# Tuning a three-helix minibinder against a DUF2867 protein

The surface covered by this binder lies on a DUF2867 domain-containing protein from Pseudonocardiaceae. It is built from helices and neighboring loops, where aromatic and aliphatic side chains mix with threonines, several arginines and an aspartate.

Target sequence: MTVDDFAAHADFRAVEHLLVDAPPEAAYPALRHLDLLTIRSRVAGMAMWLRGMPARLRRHRLPRQRTRLTFDDLVAGGDWALLGEQPGREAVFGAVGRFWTPIVRPEPVSAEEFAEYGRPRRGKIVMSVSVRPYGRGGSLMTYDVRTTLTDPLTRRVFGVYWRTAAPFVRTIMRATLRAAAERATAV

Starting binder, 65 residues in three helices: GDEEELKAFKEKIKAYTLEELVKAQYQITGEIMEKIETGSATPEQYDVLIKFLEAVFDEYFKKMN

Predicted starting complex, target first:
């Protein structure tokens, strides 16, 4: 299954690519299992959005101090679902909610429920990491994030958020690909 | 009217800290979503609130650079 199976007609999209001098057999595990904390400093600006949230709106019990955070840890946390995977090629993750608002309402869904999800005033996010052969012995890594809003007014509100958040999101995505590339070539 | 209030708001938030801008963002977003839930605003009123929200995001982005 590919990202297009879940979000062919996204309202908003960010996609980043990076060529790495490593075969897909090295590049995909490096990207798929990357420790996302290695790019934590680049998310500091986004974290300030969370710190401004009133204490009564923080539903989330503070997790124990983490030494590692992978895509699988995001799924285990309950807010993300693994929608599908072609091992060695592509993994697709999904989340539903109001991630751009001060009221965070996690709505964990299965992959099947995600595809049919249509409740109003929500956003559906699909996140894909993929690798394919490129050139002689190299790989093209792709990080693709797509968002669909479930009604027109919510889409307009999200659009304001996205206009200013997209540069930060793309910076994080590029940092993720670079960290994966470094790992793929270091071993 | 609304344009004068927006101009005054834009000047006012230039003095805001990043934390104050985030709080303002939460307040305006919360108001918009509440009005959507209750149907208690006209399209013109949504347009105005969205402009205030845009102003907060624009100022936040400026201060982050």
């Amino acid at each position: 299954m590919t990202v297009d199976d879940f979000a062919a007609h996204a309202d908003f999209r960010a996609v980043e690519h990076l060529l790495v001098d490593a075969p897909p057999e090295a590049a995909y595990p490096a990207l798929r299992h990357l420790d996302l904390l290695t790019i934590r400093s680049r998310v500091a600006g986004m974290a300030m959005w969370l710190r401004g949230m009133p204490a009564r709106l923080r539903r989330h019990r503070l997790p124990r101090q983490r030494t590692r955070l992978t895509f699988d840890d995001l799924v285990a946390g309950g807010d993300w679902a693994l929608l599908g995977e072609q091992p060695g090629r592509e993994a697709v993750f999904g989340a539903v909610g109001r991630f751009w608002t001060p009221i965070v309402r996690p709505e964990p869904v299965s992959a099947e429920e995600f595809a049919e999800y249509g409740r109003p005033r929500r956003g559906k996010i699909v996140m894909s990491v993929s690798v394919r052969p490129y050139g002689r012995g190299g790989s093209l890594m792709t990080y693709d994030v797509r968002t669909t809003l479930t009604d027109p007014l919510t889409r307009r509100v999200f659009g304001v958020y996205w206009r200013t958040a997209a540069p930060f999101v793309r910076t994080i995505m590029r940092a993720t690909l670079r960290a994966a590339a470094e790992r793929a070539t270091a071993v | 009217g609304d344009e004068e209030e927006l101009k005054a708001f834009k000047e006012k938030i230039k003095a805001y800290t990043l934390e104050e801008l985030v709080k303002a963002q939460y307040q305006i977003t919360g108001e918009i979503m509440e009005k959507i839930e209750t149907g208690s605003a006209t399209p013109e009123q949504y347009d105005v609130l969205i402009k205030f929200l845009e102003a907060v995001f624009d100022e936040y982005f400026k201060k982050m650079n």

All structures and effects described here are computed predictions, with no experimental confirmation. Each step introduced one or more mutations into the baseline, the best design up to that point, and was compared with it. The first baseline was the starting binder, which could not be placed on the target with confidence.

## 1. Y60F

Y60F, in the binder's third helix, was predicted to be tolerated, with no real gain or loss. The mutation removed a hydroxyl and kept the aromatic ring. Neither version had a reliable position on the target, so no contacts could be compared, and the baseline kept Y60.

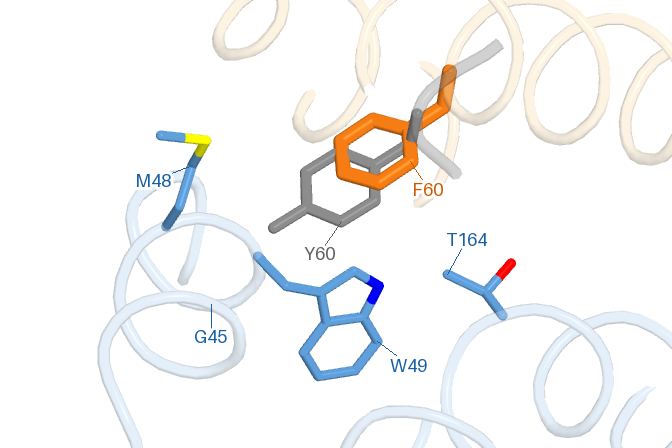
Y60F, with the old side chain in gray, the new one in orange and target residues G45, M48, W49 and T164 in blue. Each close-up shows one of several predicted models, with close polar atoms joined by dashes; some don't hold up in repeat predictions, and the text doesn't count them.

## 2. L18V

The predicted effect of L18V, in the second helix, was neutral. Valine is shorter than leucine and branches closer to the backbone, but it preserves the hydrophobic character of the position. The binding mode remained uncertain, and the mutation was not kept.

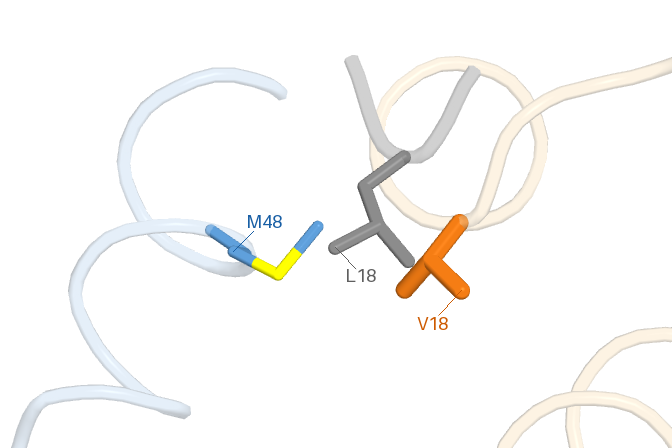
L18V shown with target residue M48.

## 3. Q25Y

Q25Y, in the second helix, was computed to be unfavorable. A flexible amide able to donate and accept hydrogen bonds gave way to a large aromatic ring. Either the added bulk or the lost amide may have mattered, but there were no trustworthy contacts to distinguish them. Q25 stayed.

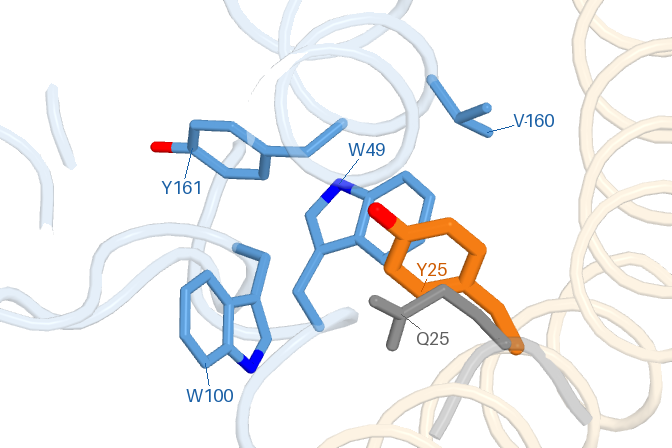
Q25Y with target residues W49, W100, V160 and Y161.

## 4. E19Q

E19Q, early in the second helix, made essentially no difference to the prediction. Glutamine retains the size and polarity of glutamate without its charge, which suggests that the charge counted for little in this poorly positioned binder. The baseline was unchanged.

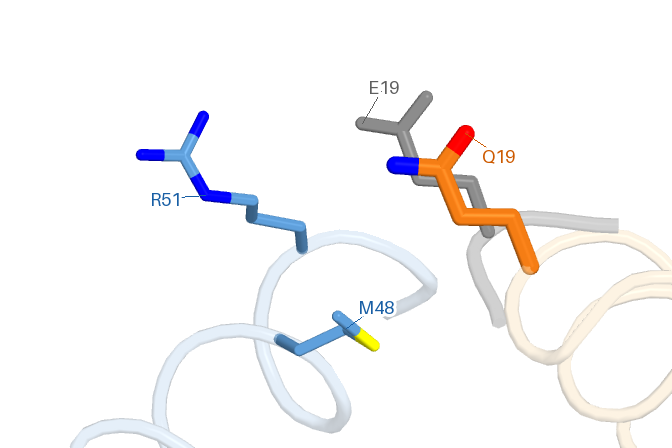
E19Q alongside target residues M48 and R51.

## 5. Y46F

The calculation disfavored Y46F, in the third helix. The same chemical change had been tolerated at position 60, a reminder that the value of a tyrosine hydroxyl depends on its surroundings. The modelled complexes were too uncertain to identify a partner for this one, and Y46 was retained.

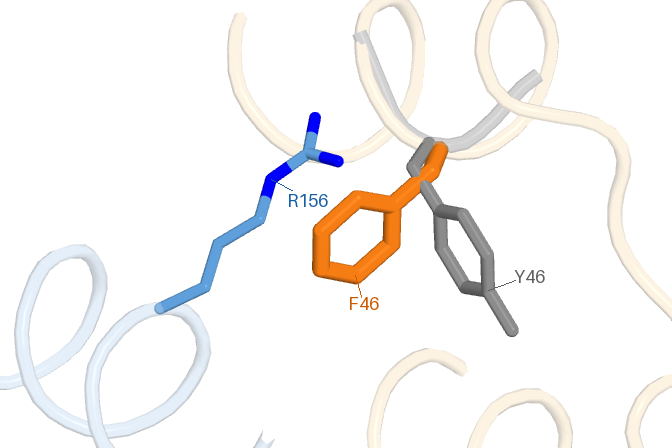
Y46F with target residue R156, the old binder overlaid on the new pose.

## 6. Y26F

Y26F, in the middle of the second helix, was expected neither to help nor to hurt. The ring survived the mutation, so this step suggested only that the hydroxyl was dispensable in this background. Contacts were still unresolved, and the baseline kept its tyrosine.

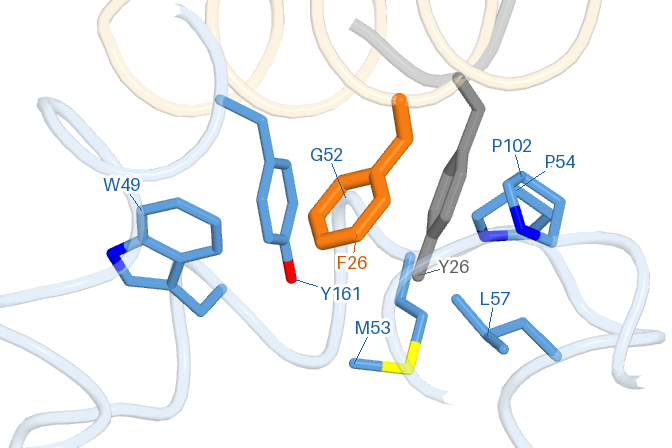
Y26F among target residues W49, G52, M53, P54, L57, P102 and Y161.

## 7. I36R+L53V

The predicted effect of I36R+L53V was negative. The first mutation put a long, positively charged side chain near the end of the second helix, while the other shortened a hydrophobic side chain in the third. With no dependable interface to inspect and two changes made at once, neither could be singled out. Both were dropped.

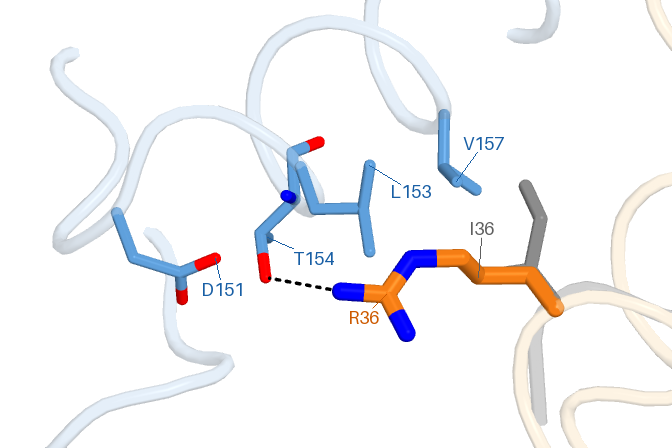
I36R with target residues D151, L153, T154 and V157, the old binder superimposed on the new pose.

## 8. E54T+D58A

E54T+D58A was predicted to be damaging. Together the mutations removed two negative charges from the third helix, which could plausibly make it a poorer match for a target surface carrying several arginines. That inference rests on chemistry alone, since the binder's placement was unsettled. Both acidic residues stayed.

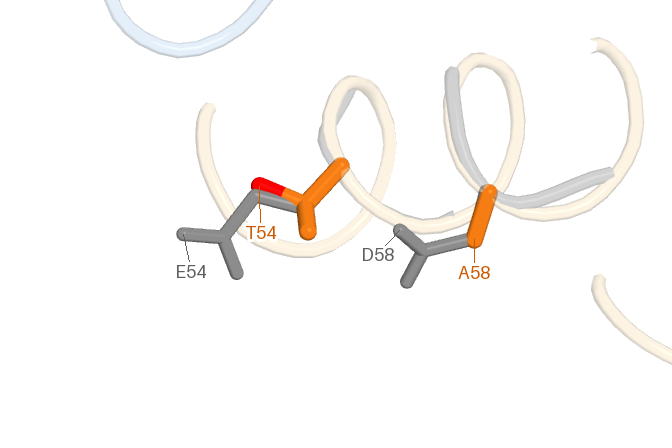
E54T+D58A, with the old binder laid over the new pose and no target residue near enough to draw.

## 9. Q25M+T29S

Q25M+T29S, one turn apart on the second helix, was disfavored by the calculation. Methionine replaced a polar amide with a nonpolar chain, and serine kept the hydroxyl of threonine while losing its methyl group. No reliable contacts showed which change was responsible, and the pair was set aside.

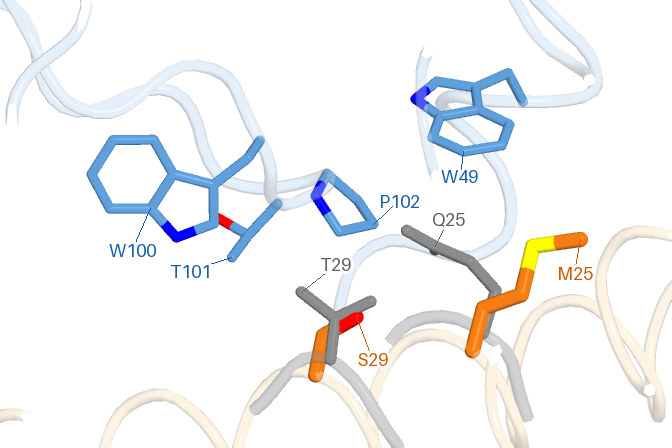
Q25M+T29S with target residues W49, W100, T101 and P102.

## 10. Q25M

Q25M on its own was expected to hurt, so the loss in step 9 did not require T29S. Both tyrosine and methionine had now fared worse than glutamine. A preference for the amide would fit both results, although the uncertain complexes could not confirm it. The baseline kept Q25.

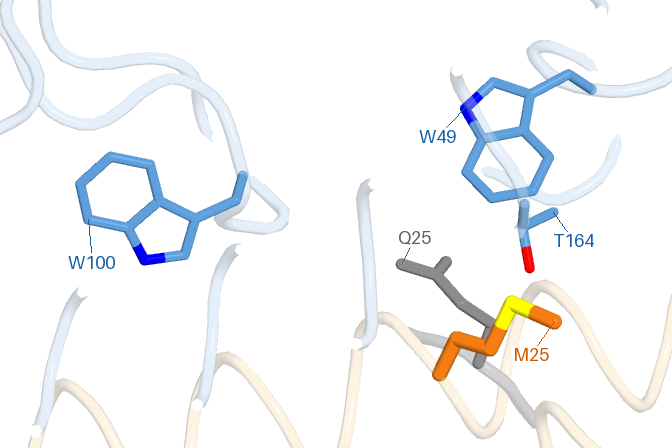
Q25M beside target residues W49, W100 and T164.

## 11. E19F

E19F was computed to be unfavorable and was not adopted. Since glutamine had been tolerated here, loss of charge alone seems an unlikely cause. The position may suit a flexible polar side chain better than a bulky hydrophobic ring, though no well-defined interface was available to check this.

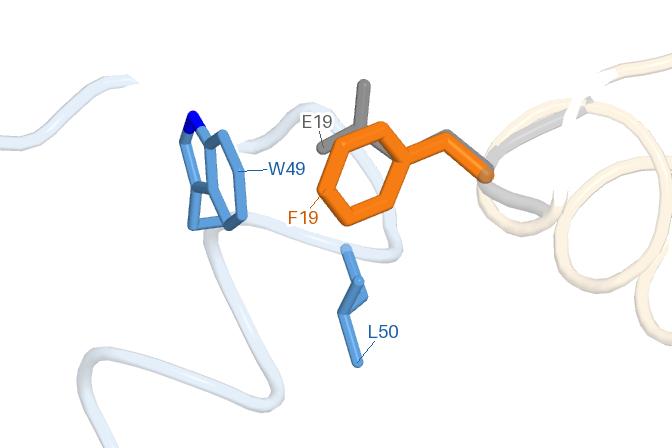
E19F with target residues W49 and L50, the old binder overlaid on the new pose.

## 12. Q25M+D58E

For Q25M+D58E, the predicted effect was negative. D58E preserved a negative charge on the third helix and extended its reach by one methylene group. It did not make up for Q25M, but its own effect could not be separated, and the contacts remained unknown. Neither mutation was carried forward.

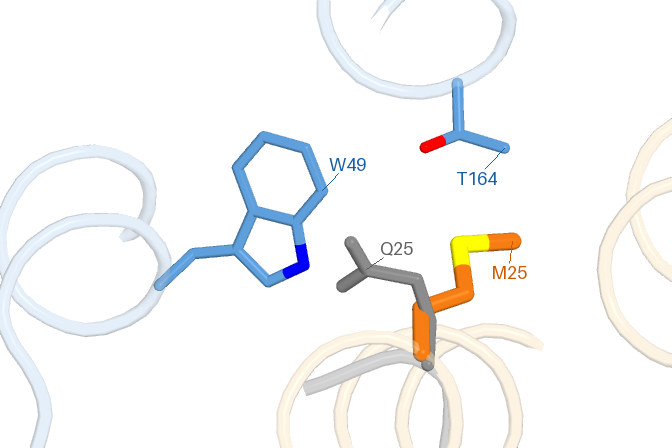
Q25M with target residues W49 and T164, the old binder superimposed on the new pose.

## 13. D2E

D2E, at the beginning of the first helix, was predicted to be tolerated without benefit. Exchanging one acidic residue for another so near a chain end often changes little. The binder still lacked a clear position on the target, and the starting sequence remained the baseline.

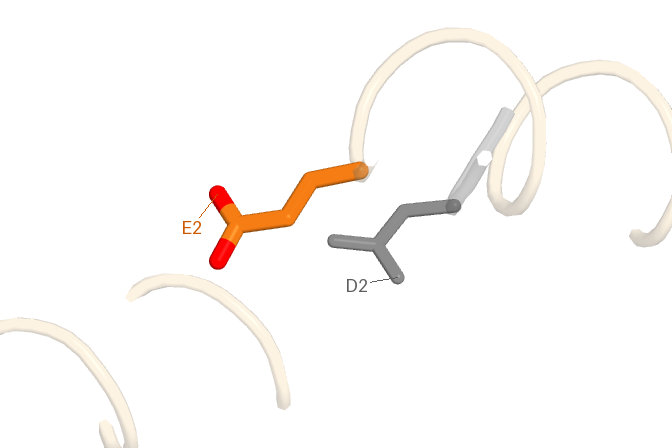
D2E, with no target residue close enough to be shown.

## 14. I36H

I36H, near the end of the second helix, was predicted to be advantageous and became part of the baseline. Whereas I36 could not be assigned any partners, the binder now had a defined position, with H36 resting against target residues R121, D151 and L153.

This patch combines two charged side chains with a hydrophobic one. Histidine may suit it because its ring offers both a flat packing surface and nitrogens for hydrogen bonding, while isoleucine is purely nonpolar. Arginine had been part of an unfavorable pair in step 7, but the accompanying L53V prevents a direct comparison.

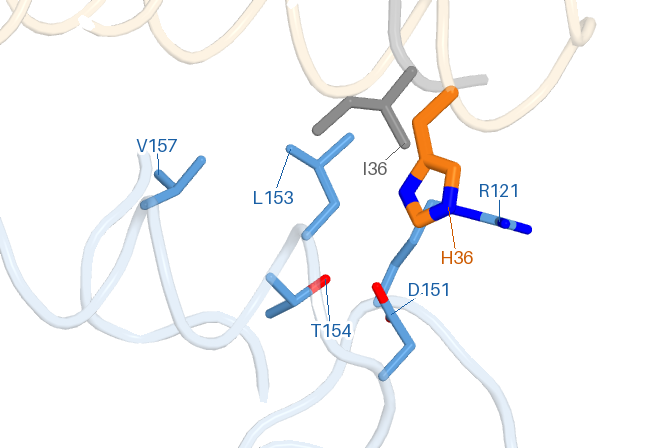
I36H among target residues R121, D151, L153, T154 and V157.

## 15. L18R

L18R, made on the baseline carrying H36, was disfavored by the calculation. L18 had made light contact with target M48, whereas R18 found no lasting partner on the target. A charged side chain is probably a poor neighbor for this methionine, a reading consistent with the tolerance of valine in the earlier background. L18 was retained.

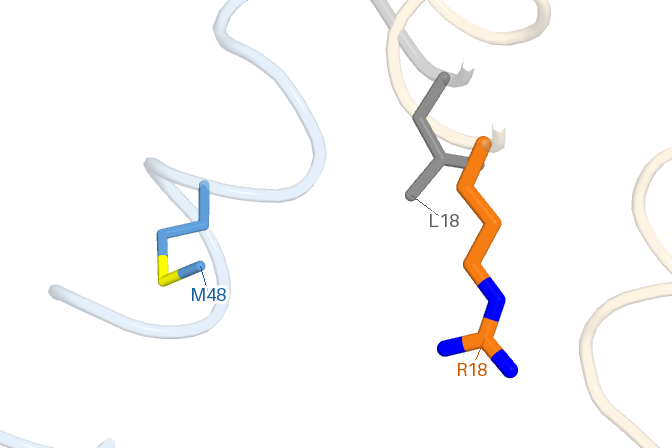
L18R shown with target residue M48.

## 16. Y60F+F61L

Y60F+F61L, late in the third helix, was computed to be favorable, and both mutations joined H36 in the baseline. F60 lay against target W49 and T164, just as Y60 had. F61 had made no consistent contact with the target, but L61 reached T164.

The new contact and the neutral result of Y60F in step 1 point toward the leucine, whose smaller side chain may fit better here. However, step 1 used a different baseline and F61L was never tried alone, so the gain belongs to the pair.

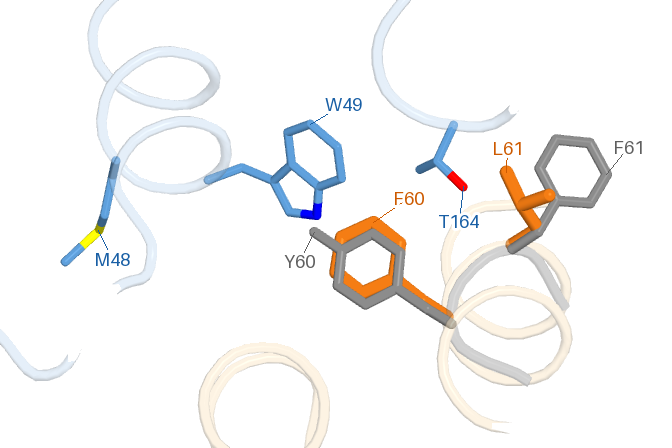
Y60F+F61L with target residues M48, W49 and T164.

## 17. F57A

The predicted effect of F57A, in the third helix, was strongly positive, and the mutation was kept. F57 had pressed against target V160, Y161 and T164, while A57 only grazed V160, R163 and T164. New contacts appeared on the binder's second helix: V22 met target W49, K23 met target G52, and Q25 formed a hydrogen bond with target T164.

The phenyl ring had probably acted as a wedge, and removing it let the neighboring helix settle onto the target. A residue can touch several partners and still obstruct the interface as a whole.

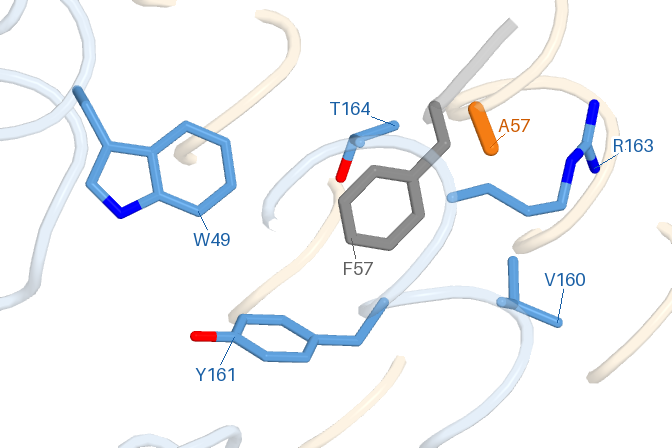
F57A with target residues W49, V160, Y161, R163 and T164.

## The resulting design and what the target wants

The best design of the series carried I36H+F57A+Y60F+F61L. It was computed to be far more favorable than the starting binder, and its interface was predicted with confidence.

Final sequence: GDEEELKAFKEKIKAYTLEELVKAQYQITGEIMEKHETGSATPEQYDVLIKFLEAVADEFLKKMN

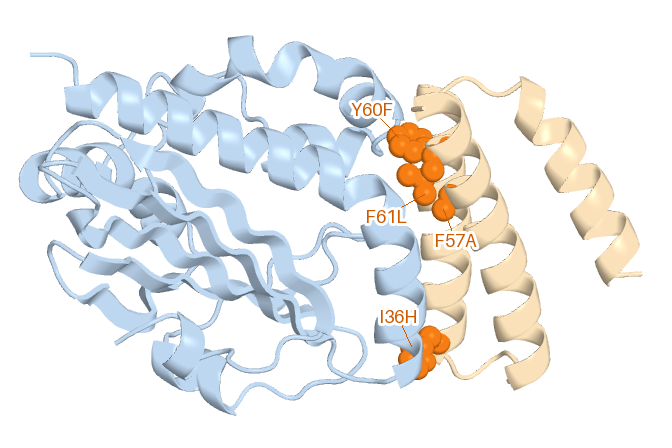
The whole final complex, with the target in pale blue, the binder in pale orange and the side chains of I36H+F57A+Y60F+F61L as orange spheres.

The second and third helices carried the modelled interface. Along the second, binder L18 and V22 covered target M48 and W49, and binder Y26 lay among target M53, P54, L57 and the loop from W100 to P102. Binder T29 and M33 also met that loop, while I32 touched target V157. Along the third, binder Y46 met target L153, I50 met R156, and L53 and E54 met V160. Binder F60, L61 and M64 together covered target W49, R163, T164 and F168.

Polar interactions accompanied this packing. Binder E19, E37, D47 and D58 formed salt bridges with target R51, R121, R156 and R163, respectively, and binder Q25 and H36 made hydrogen bonds with target T164 and D151. Many of these interface positions were never varied alone, so their roles rest on the modelled structure.

The predictions favor a small side chain at binder position 57, histidine at 36 and glutamine at 25, with phenylalanine and leucine together at 60 and 61. They also favor keeping a hydrophobic residue at 18, a polar one at 19, tyrosine at 46 and the acidic pair at 54 and 58. They disfavor a bulky ring at 57 or 19, arginine at 18, and methionine or tyrosine at 25. The preferences at 19, 25, 46, 54 and 58 deserve the most caution, because those positions were varied only while the binder's placement was uncertain.